# Side-chain changes in a minibinder against a glycosyltransferase 2-like domain-containing protein

The binder covers a mostly helical surface in the C-terminal part of a glycosyltransferase 2-like domain-containing protein. A patch rich in methionine and other nonpolar residues lies beside a stretch of amide and charged side chains. The binder has 71 residues and meets this surface with two helices and a trailing loop. All structures here are predictions, and each outcome is computed from the modelled interface rather than measured.

Target sequence: MSKHTKHRAKPAKGSLALVVIARDEAACIERCLMSAKPHVDRMIVLDTGSTDDTVAIAKACGAQVHHFTWVDDFSAARNAALAAANADWNLVLDADEWIEAGTEELRNACTFGPLLGVVCIRSEYDISGHVEHSNSWIARLLPRGVRYKGRIHEQPVATAANLQRVRLPLVIGHDGYMNAKLDRKRGRNHTLLQLELAAHPDDPYVLYQLGKDFEINQKDPAEAAAHYQRALARAPKVAPYRHDLCICLLACLSKSKQLDSAITLAGEWMEEWSGSPDYFYMLGHLMFEAAAQDPAQAEKQWLPMAENAFLKCLEIGEQPKLDAAVFGRGSFAAAKYLALTYRALADTLAIKSNQYSDIARQMQERSAAVAA

Starting binder: NPMVKRAGGRRNRQNFKEFEIRFNERMAELLEELERKGLDNPEVLDKIYMLKFAYKMFKFMAIPVGGKDDD

A model of the two together, with the target as the first chain:
């Protein structure tokens, strides 16, 4: 890649289009389009039924707007948008995304033979009053001929089986989910996932996505864990979502009062995830919960194990290249829970101190009674 | 932070060595309980299996990042 940026005397190969599908995204589509405008040859927006100013704003930004009747299938919409673009290369963004950084090599990537350009989607979430980040690596720079499959969480699929996935330095921002939109999206997304499952009942990716829906949208960790376990049993070892699947399963087992199962399973993964701060972060949480459920072993076993797990997070540090890595789990989030672990250890010692104060008083009273 | 990483590594190994002493004592207690309650008692056997998993996890966490067990 970098060897080809030295001089551009030769013409760049192929056209590059921005491709966006949108419905009622007036609040965010301008940022999306304007962030990409300097870097692409043209911009295509496929409108699937906006009733707000989305279309007017997209046109004002210089996008060519096409209309598409929604048919409960995101891949159908994206494929229509790709057809309308009719470009040699397509950069696919969601309307609530924007280019954050890393554009220097975008055009150069378009001069190599066909590949799937994988980019970093940096998502911010408001969880319990705190902003957290996660990184997802998703194919978004697509050569001509690539089409999407899947009604939801649709994946680009090459017609030629030999396209390599190449990570690019491009970073795409995403400001997380706004609460005001979530209820409508939850109903639609669940319905589409059930349709996808009916068509592909043993597809591990569909099962994994249902697990995430149950965990996040339905707030049902027991049902999430069941779907994650089915996904795990069927997923190839090299599945790109395996890291997130494993971590989410441990969390949901803990939340659904299956702590012993979570601990046993985490033990089986020690070697595989030895480089993951997310794994040791979750292990620390499991040990912290075990201390609460087994106070007799908390001071000498469970809390020291939690301490070691959170210290391991800090030793490893942030690993943003891991799929679905959560920013902070190799730094400030681990340190926060390490502090909580030390507070829990101090509480166990405070209880012991009170117990022996009572014992001392009882022994002194007994000795005074005998002497009398 | 390199200072935090170094202190963490020593603390991890110290915690494991302290646990290793307690592991042997706790295992002996569970084996005596198994004899009292029956060699096939599922509750005691589950406790033994969980203690063995805890030992393996604790030992693994004591291995330095990028290193092998050097203890």
């Amino acid at each position: 890649m970098s060897k080809h940026t030295k001089h551009r005397a030769k013409p760049a190969k192929g056209s590059l289009a921005l491709v966006v599908i949108a419905r009622d995204e007036a609040a965010c589509i301008e940022r999306c389009l304007m962030s990409a405008k300097p870097h692409v040859d043209r911009m295509i927006v496929l409108d699937t039924g906006s009733t707000d100013d989305t279309v007017a704003i997209a046109k004002a930004c210089g996008a060519q707007v096409h209309h598409f009747t929604w048919v409960d299938d995101f891949s159908a919409a994206r494929n229509a948008a790709l057809a309308a673009a009719n470009a040699d290369w397509n950069l696919v963004l969601d309307a609530d995304e924007w280019i954050e950084a890393g554009t220097e090599e975008l055009r150069n990537a378009c001069t190599f033979g066909p590949l799937l350009g994988v980019v970093c989607i940096r998502s911010e979430y408001d969880i319990s009053g705190h902003v957290e980040h996660s990184n997802s690596w998703i194919a978004r720079l697509l050569p001509r001929g690539v089409r999407y499959k899947g009604r939801i969480h649709e994946q680009p699929v090459a017609t030629a089986a030999n396209l390599q996935r190449v990570r690019l330095p491009l970073v795409i921002g995403h400001d997380g989910y706004m609460n005001a939109k979530l209820d409508r999206k939850r109903g639609r997304n669940h319905t589409l996932l059930q349709l996808e499952l009916a068509a592909h009942p043993d597809d591990p990716y569909v099962l994994y996505q249902l697990g995430k829906d149950f965990e996040i949208n339905q707030k049902d960790p027991a049902e999430a864990a069941a779907h994650y376990q089915r996904a795990l049993a069927r997923a190839p070892k090299v599945a790109p979502y395996r890291h997130d699947l494993c971590i989410c399963l441990l969390a949901c087992l803990s939340k659904s009062k299956q702590l012993d199962s979570a601990i046993t399973l985490a033990g089986e993964w020690m070697e595989e995830w030895s480089g993951s701060p997310d794994y040791f972060y979750m292990l620390g949480h499991l040990m912290f919960e075990a201390a609460a459920q087994d106070p007799a072993q908390a001071e000498k076993q469970w809390l020291p194990m939690a301490e070691n797990a959170f210290l391991k997070c800090l030793e490893i540090g942030e690993q943003p290249k891991l799929d679905a890595a959560v920013f902070g789990r190799g730094s400030f989030a681990a340190a926060k829970y390490l502090a909580l672990t030390y507070r829990a250890l101090a509480d166990t010692l405070a209880i012991k101190s009170n117990q022996y104060s009572d014992i001392a008083r009882q022994m002194q009273e007994r000795s005074a009674a005998v002497a009398a | 932070n390199p200072m935090v990483k170094r202190a963490g590594g020593r603390r991890n190994r110290q915690n494991f060595k302290e646990f290793e002493i307690r592991f042997n004592e706790r295992m002996a207690e569970l084996l005596e309980e198994l004899e009292r309650k029956g060699l096939d008692n599922p509750e005691v056997l589950d406790k033994i299996y969980m203690l063995k998993f805890a030992y393996k996890m604790f030992k693994f966490m004591a291995i330095p990042v990028g290193g092998k067990d050097d203890d």

Each variant is ranked against the working design, meaning the best one so far, which at first is the starting binder.

## 1. F58T

With F58T, in binder helix 2, predicted affinity stays about the same. The phenylalanine rests against the target's P304, M305 and N308, whereas threonine only grazes M305 and N308. Nearby, binder M57 trades target M287 for L283. The aromatic ring appears dispensable, but a small polar replacement brings no advantage, so the working design keeps F58.

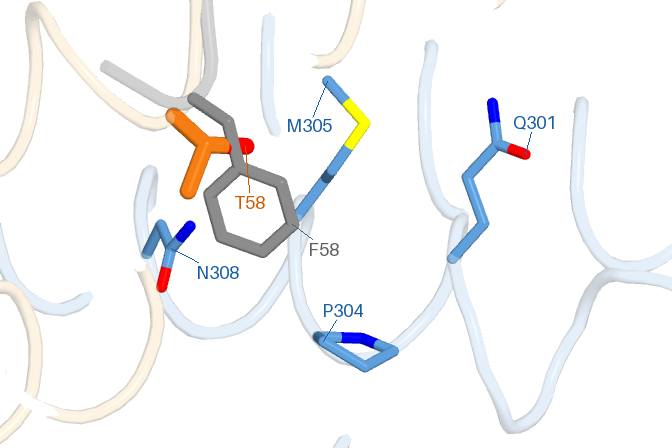
F58T beside target Q301, P304, M305 and N308, with the old side chain in gray, the new one in orange and target residues in blue. Throughout, dashed lines are the polar contacts of just the one model drawn; the text goes by what most predictions agree on, which may be fewer bonds.

## 2. R11V

Predicted affinity falls sharply with R11V in helix 1. The arginine forms a salt bridge with target E307 and lies against L311, while the valine variant cannot be placed reliably on the target. Arginine probably suits this spot because it offers both a long nonpolar stem and a positive tip. Valine has neither the reach nor the charge, and R11 stays.

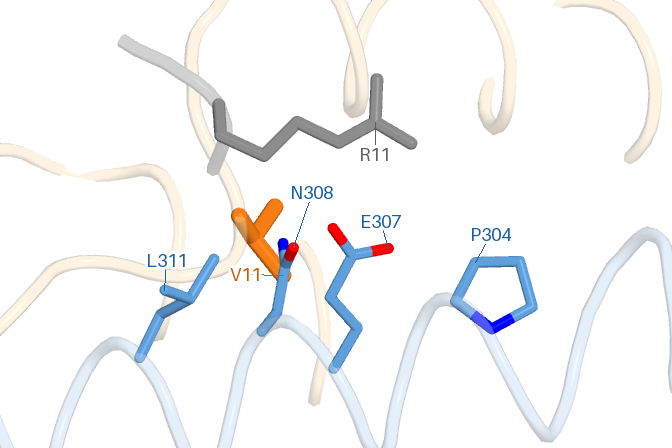
R11V superimposed on the working design's pose, with target P304, E307, N308 and L311.

## 3. P64R

P64R, in the binder's trailing loop, is predicted to be very harmful. The proline only brushes target K312 and E315, so its contacts do not explain why the variant lacks a dependable binding pose. Proline may restrain the loop so that its neighbors I63 and V65 can make their backbone hydrogen bonds, or arginine may be repelled by target K312. The change is dropped.

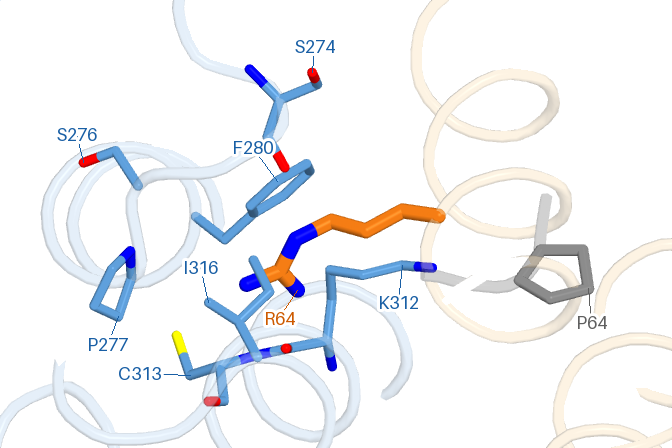
P64R overlaid on the working design's pose, with target S274, S276, P277, F280, K312, C313 and I316.

## 4. F16T

The modelled interaction gets weaker with F16T in helix 1. F16 makes only marginal contact with target N308, yet the threonine variant's placement is uncertain. One possibility is that the ring supports the binder's own fold, and threonine, with its branched beta carbon, is also a poorer helix former. F16 is retained.

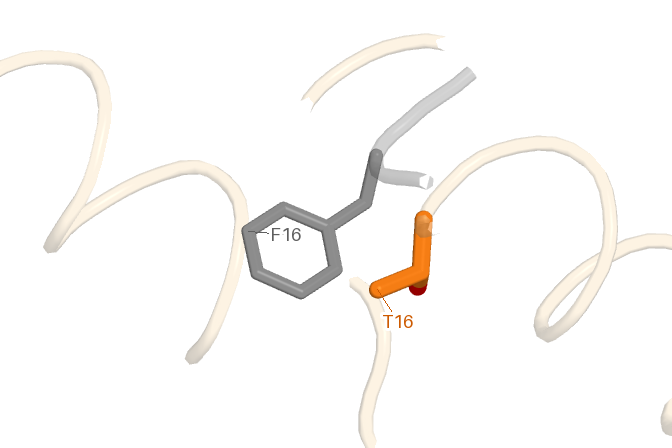
F16T on the binder, with no target residue near enough to be drawn.

## 5. M61Q

M61Q, in helix 2, brings a large decrease in predicted affinity. The methionine nestles among target F280, L283, M305, N308 and A309, and its backbone hydrogen-bonds to K312. No trustworthy arrangement emerges with glutamine. The side chains are similar in length, so the likely problem is burying a polar amide in a mostly hydrophobic pocket. M61 remains.

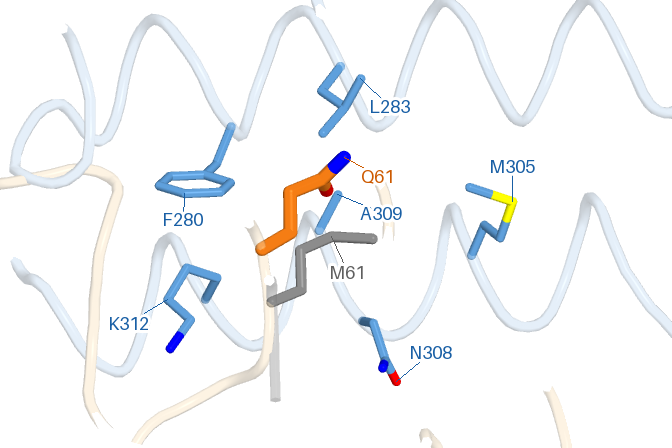
M61Q laid over the working design's pose, among target F280, L283, M305, N308, A309 and K312.

## 6. R26S

When helix 1 carries R26S, the modelled interaction gets much weaker. The arginine just reaches target Q297, and with serine the binding geometry is unclear. Such a light contact does not account for so large a loss, though the arginine's charge or its support of the helix might. The working design keeps R26.

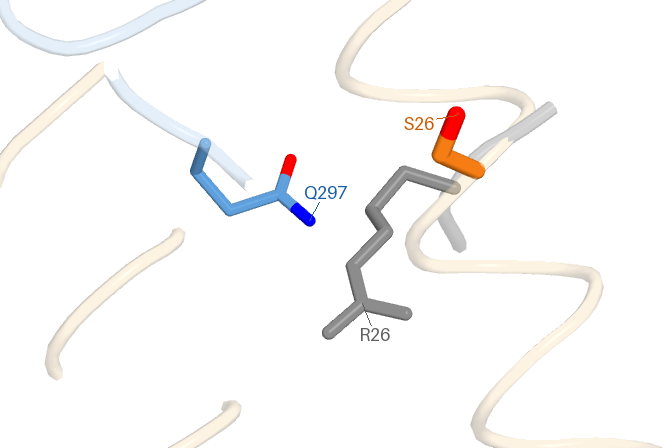
R26S superimposed on the working design's pose, next to target Q297.

## 7. R22Y

Predicted affinity rises with R22Y in helix 1. The arginine lies against target K300, which puts like charges close together. Tyrosine keeps that packing and adds a hydrogen bond to target Q297, while binder F53 picks up target I263. Relief of the repulsion and the new hydrogen bond plausibly both contribute. R22Y enters the working design.

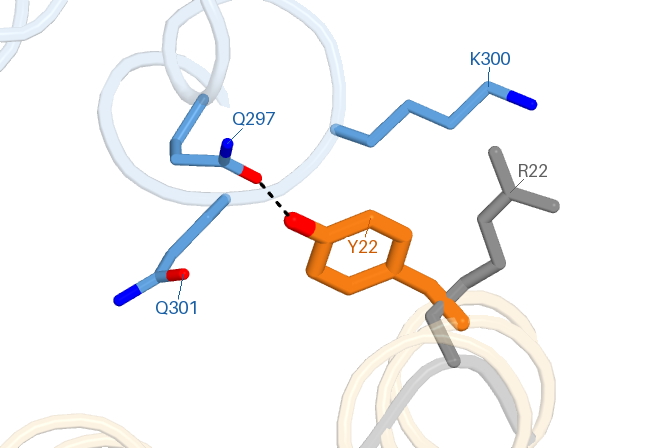
R22Y with target Q297, K300 and Q301.

## 8. G8I

G8I, in helix 1, is predicted to be helpful. Glycine scarcely meets target L311, but isoleucine packs against L311, L314 and E315. Elsewhere, binder Y22 gains contact with target Q301, and binder R11 loses its packing against target E307 while keeping the salt bridge. The new side chain probably covers exposed leucine surface, and replacing glycine may also steady the helix. G8I is carried forward.

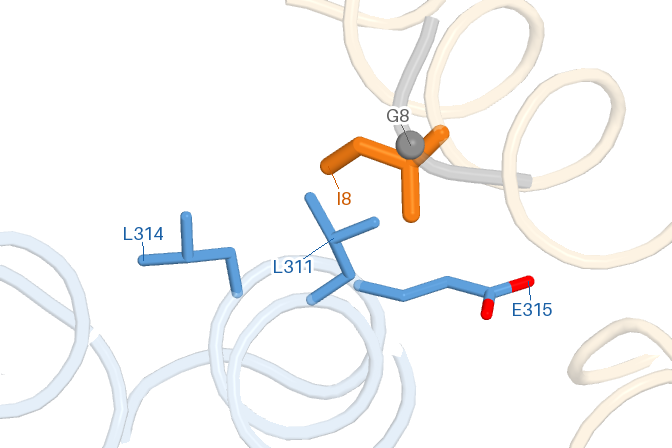
G8I with target L311, L314 and E315.

## 9. F58M

With F58M in helix 2, the modelled interaction gets stronger. Methionine touches the same target residues as phenylalanine, P304, M305 and N308, so those contacts alone do not explain the gain. Around it, binder N15 gains packing against target N308, binder Y22 adds a hydrogen bond to target Q301, and binder M61 loses target M305.

A flexible chain may let the interface settle while preserving the packing that threonine gives up, although F58T comes from an earlier working design. F58M is adopted.

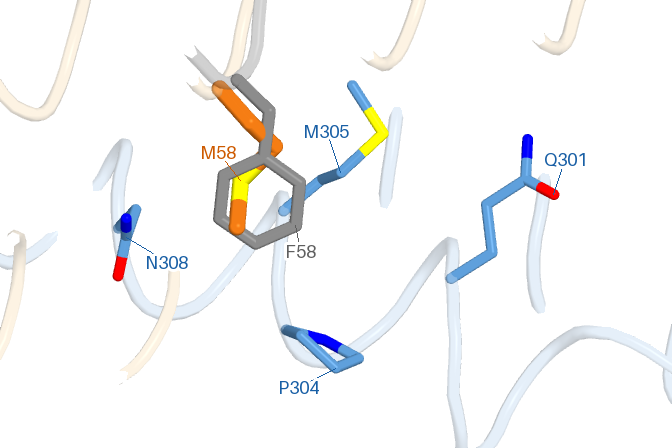
F58M with target Q301, P304, M305 and N308.

## 10. V65W

V65W, in the loop, is predicted to be harmless but of no clear benefit. Both residues lie against target E315 and I316 and make a backbone hydrogen bond to E315. Tryptophan also reaches target G275, which apparently adds little. The backbone interaction may matter more here than side-chain size, and V65 stays.

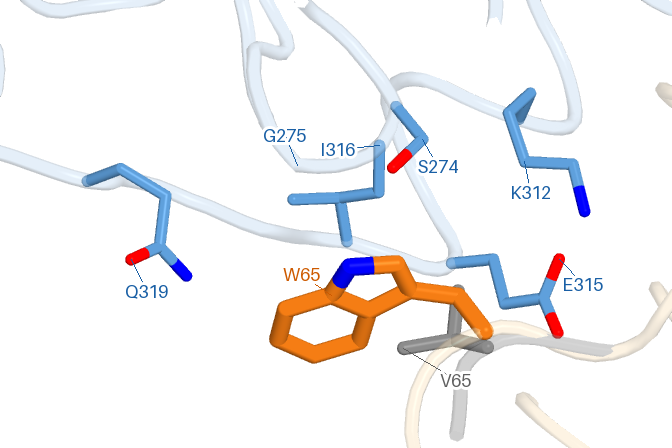
V65W with target S274, G275, K312, E315, I316 and Q319.

## 11. F53L

Predicted affinity increases with F53L in helix 2. In the current working design the ring sits against target T264 and G267, whereas leucine leans on I263. Binder M57 also gains target A266 and loses M287. The smaller aliphatic side chain may fit more comfortably against this target helix. F53L joins the working design.

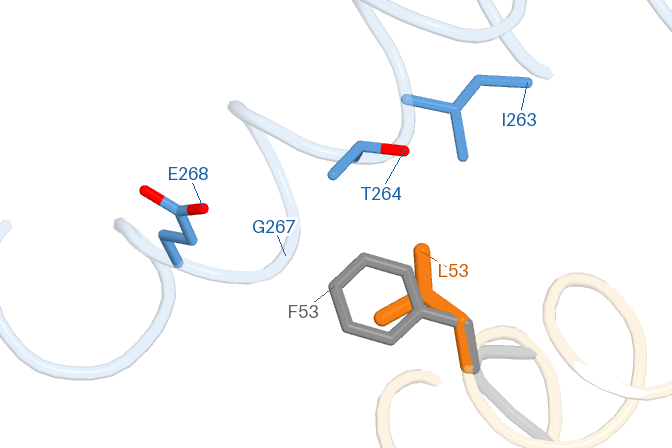
F53L with target I263, T264, G267 and E268.

## 12. K5A

K5A, in helix 1, leaves predicted affinity essentially level. The lysine touches target E315, while alanine has no consistent target contact. Despite their opposite charges, the lysine and glutamate are not modelled as a salt bridge, which may be why losing the contact costs so little. The change is not taken up.

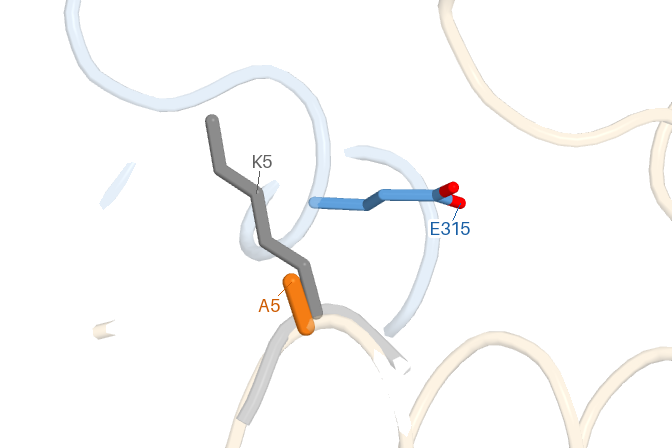
K5A with target E315.

## 13. E35K

The modelled interaction is about as strong with E35K in helix 1 as without it. Neither side chain makes lasting contact with the target, so the charge reversal probably lies too far from the interface to matter. E35 is kept.

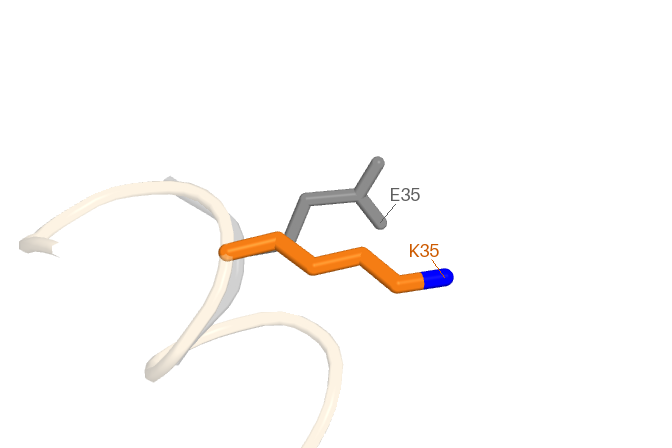
E35K on the binder, with no target residue close enough to show.

## The resulting design and what the target favors

The best design combines G8I, R22Y, F53L and F58M. Its predicted affinity is far higher than that of the start, and its interface is modelled with confidence.

Final binder: NPMVKRAIGRRNRQNFKEFEIYFNERMAELLEELERKGLDNPEVLDKIYMLKLAYKMMKFMAIPVGGKDDD

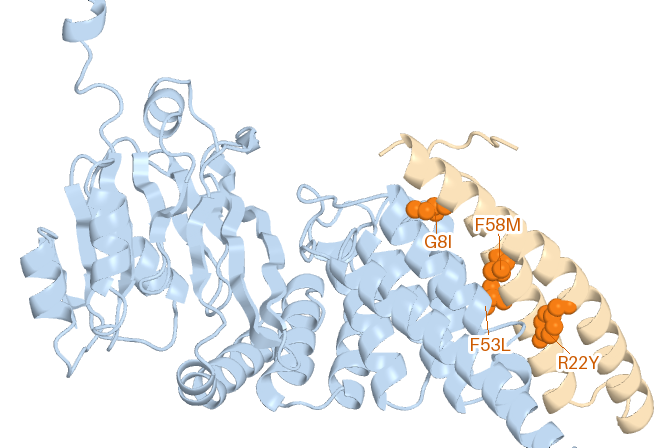
The whole final complex, with the target in pale blue, the binder in pale orange and side chains that differ from the start as orange spheres.

On binder helix 2, the predictions favor nonpolar side chains, with methionine or leucine preferred to phenylalanine at 58 and 53, respectively. Binder M61 fits beside target F280 and A309, binder M58 covers target P304 and M305, and binder L53 meets target I263. Binder M50, A54, M57 and F60 complete this face, though no variant tests them.

On helix 1, they favor a hydrophobic residue at 8 for target L311 and L314, a long positive one at 11 for target E307, and a neutral hydrogen-bonding one at 22 for target Q297 and Q301. Binder N12 and N15, also untested, hydrogen-bond to target N308, and the loop backbone holds target K312 and E315. Binder positions 5, 35 and 65 tolerate the changes tried.

The predictions argue against a polar side chain at binder position 61, a short uncharged one at 11, and a positive charge beside target K300. They also favor keeping binder F16, R26 and P64, where the replacements tried lower predicted affinity even though the original residues touch the target only lightly.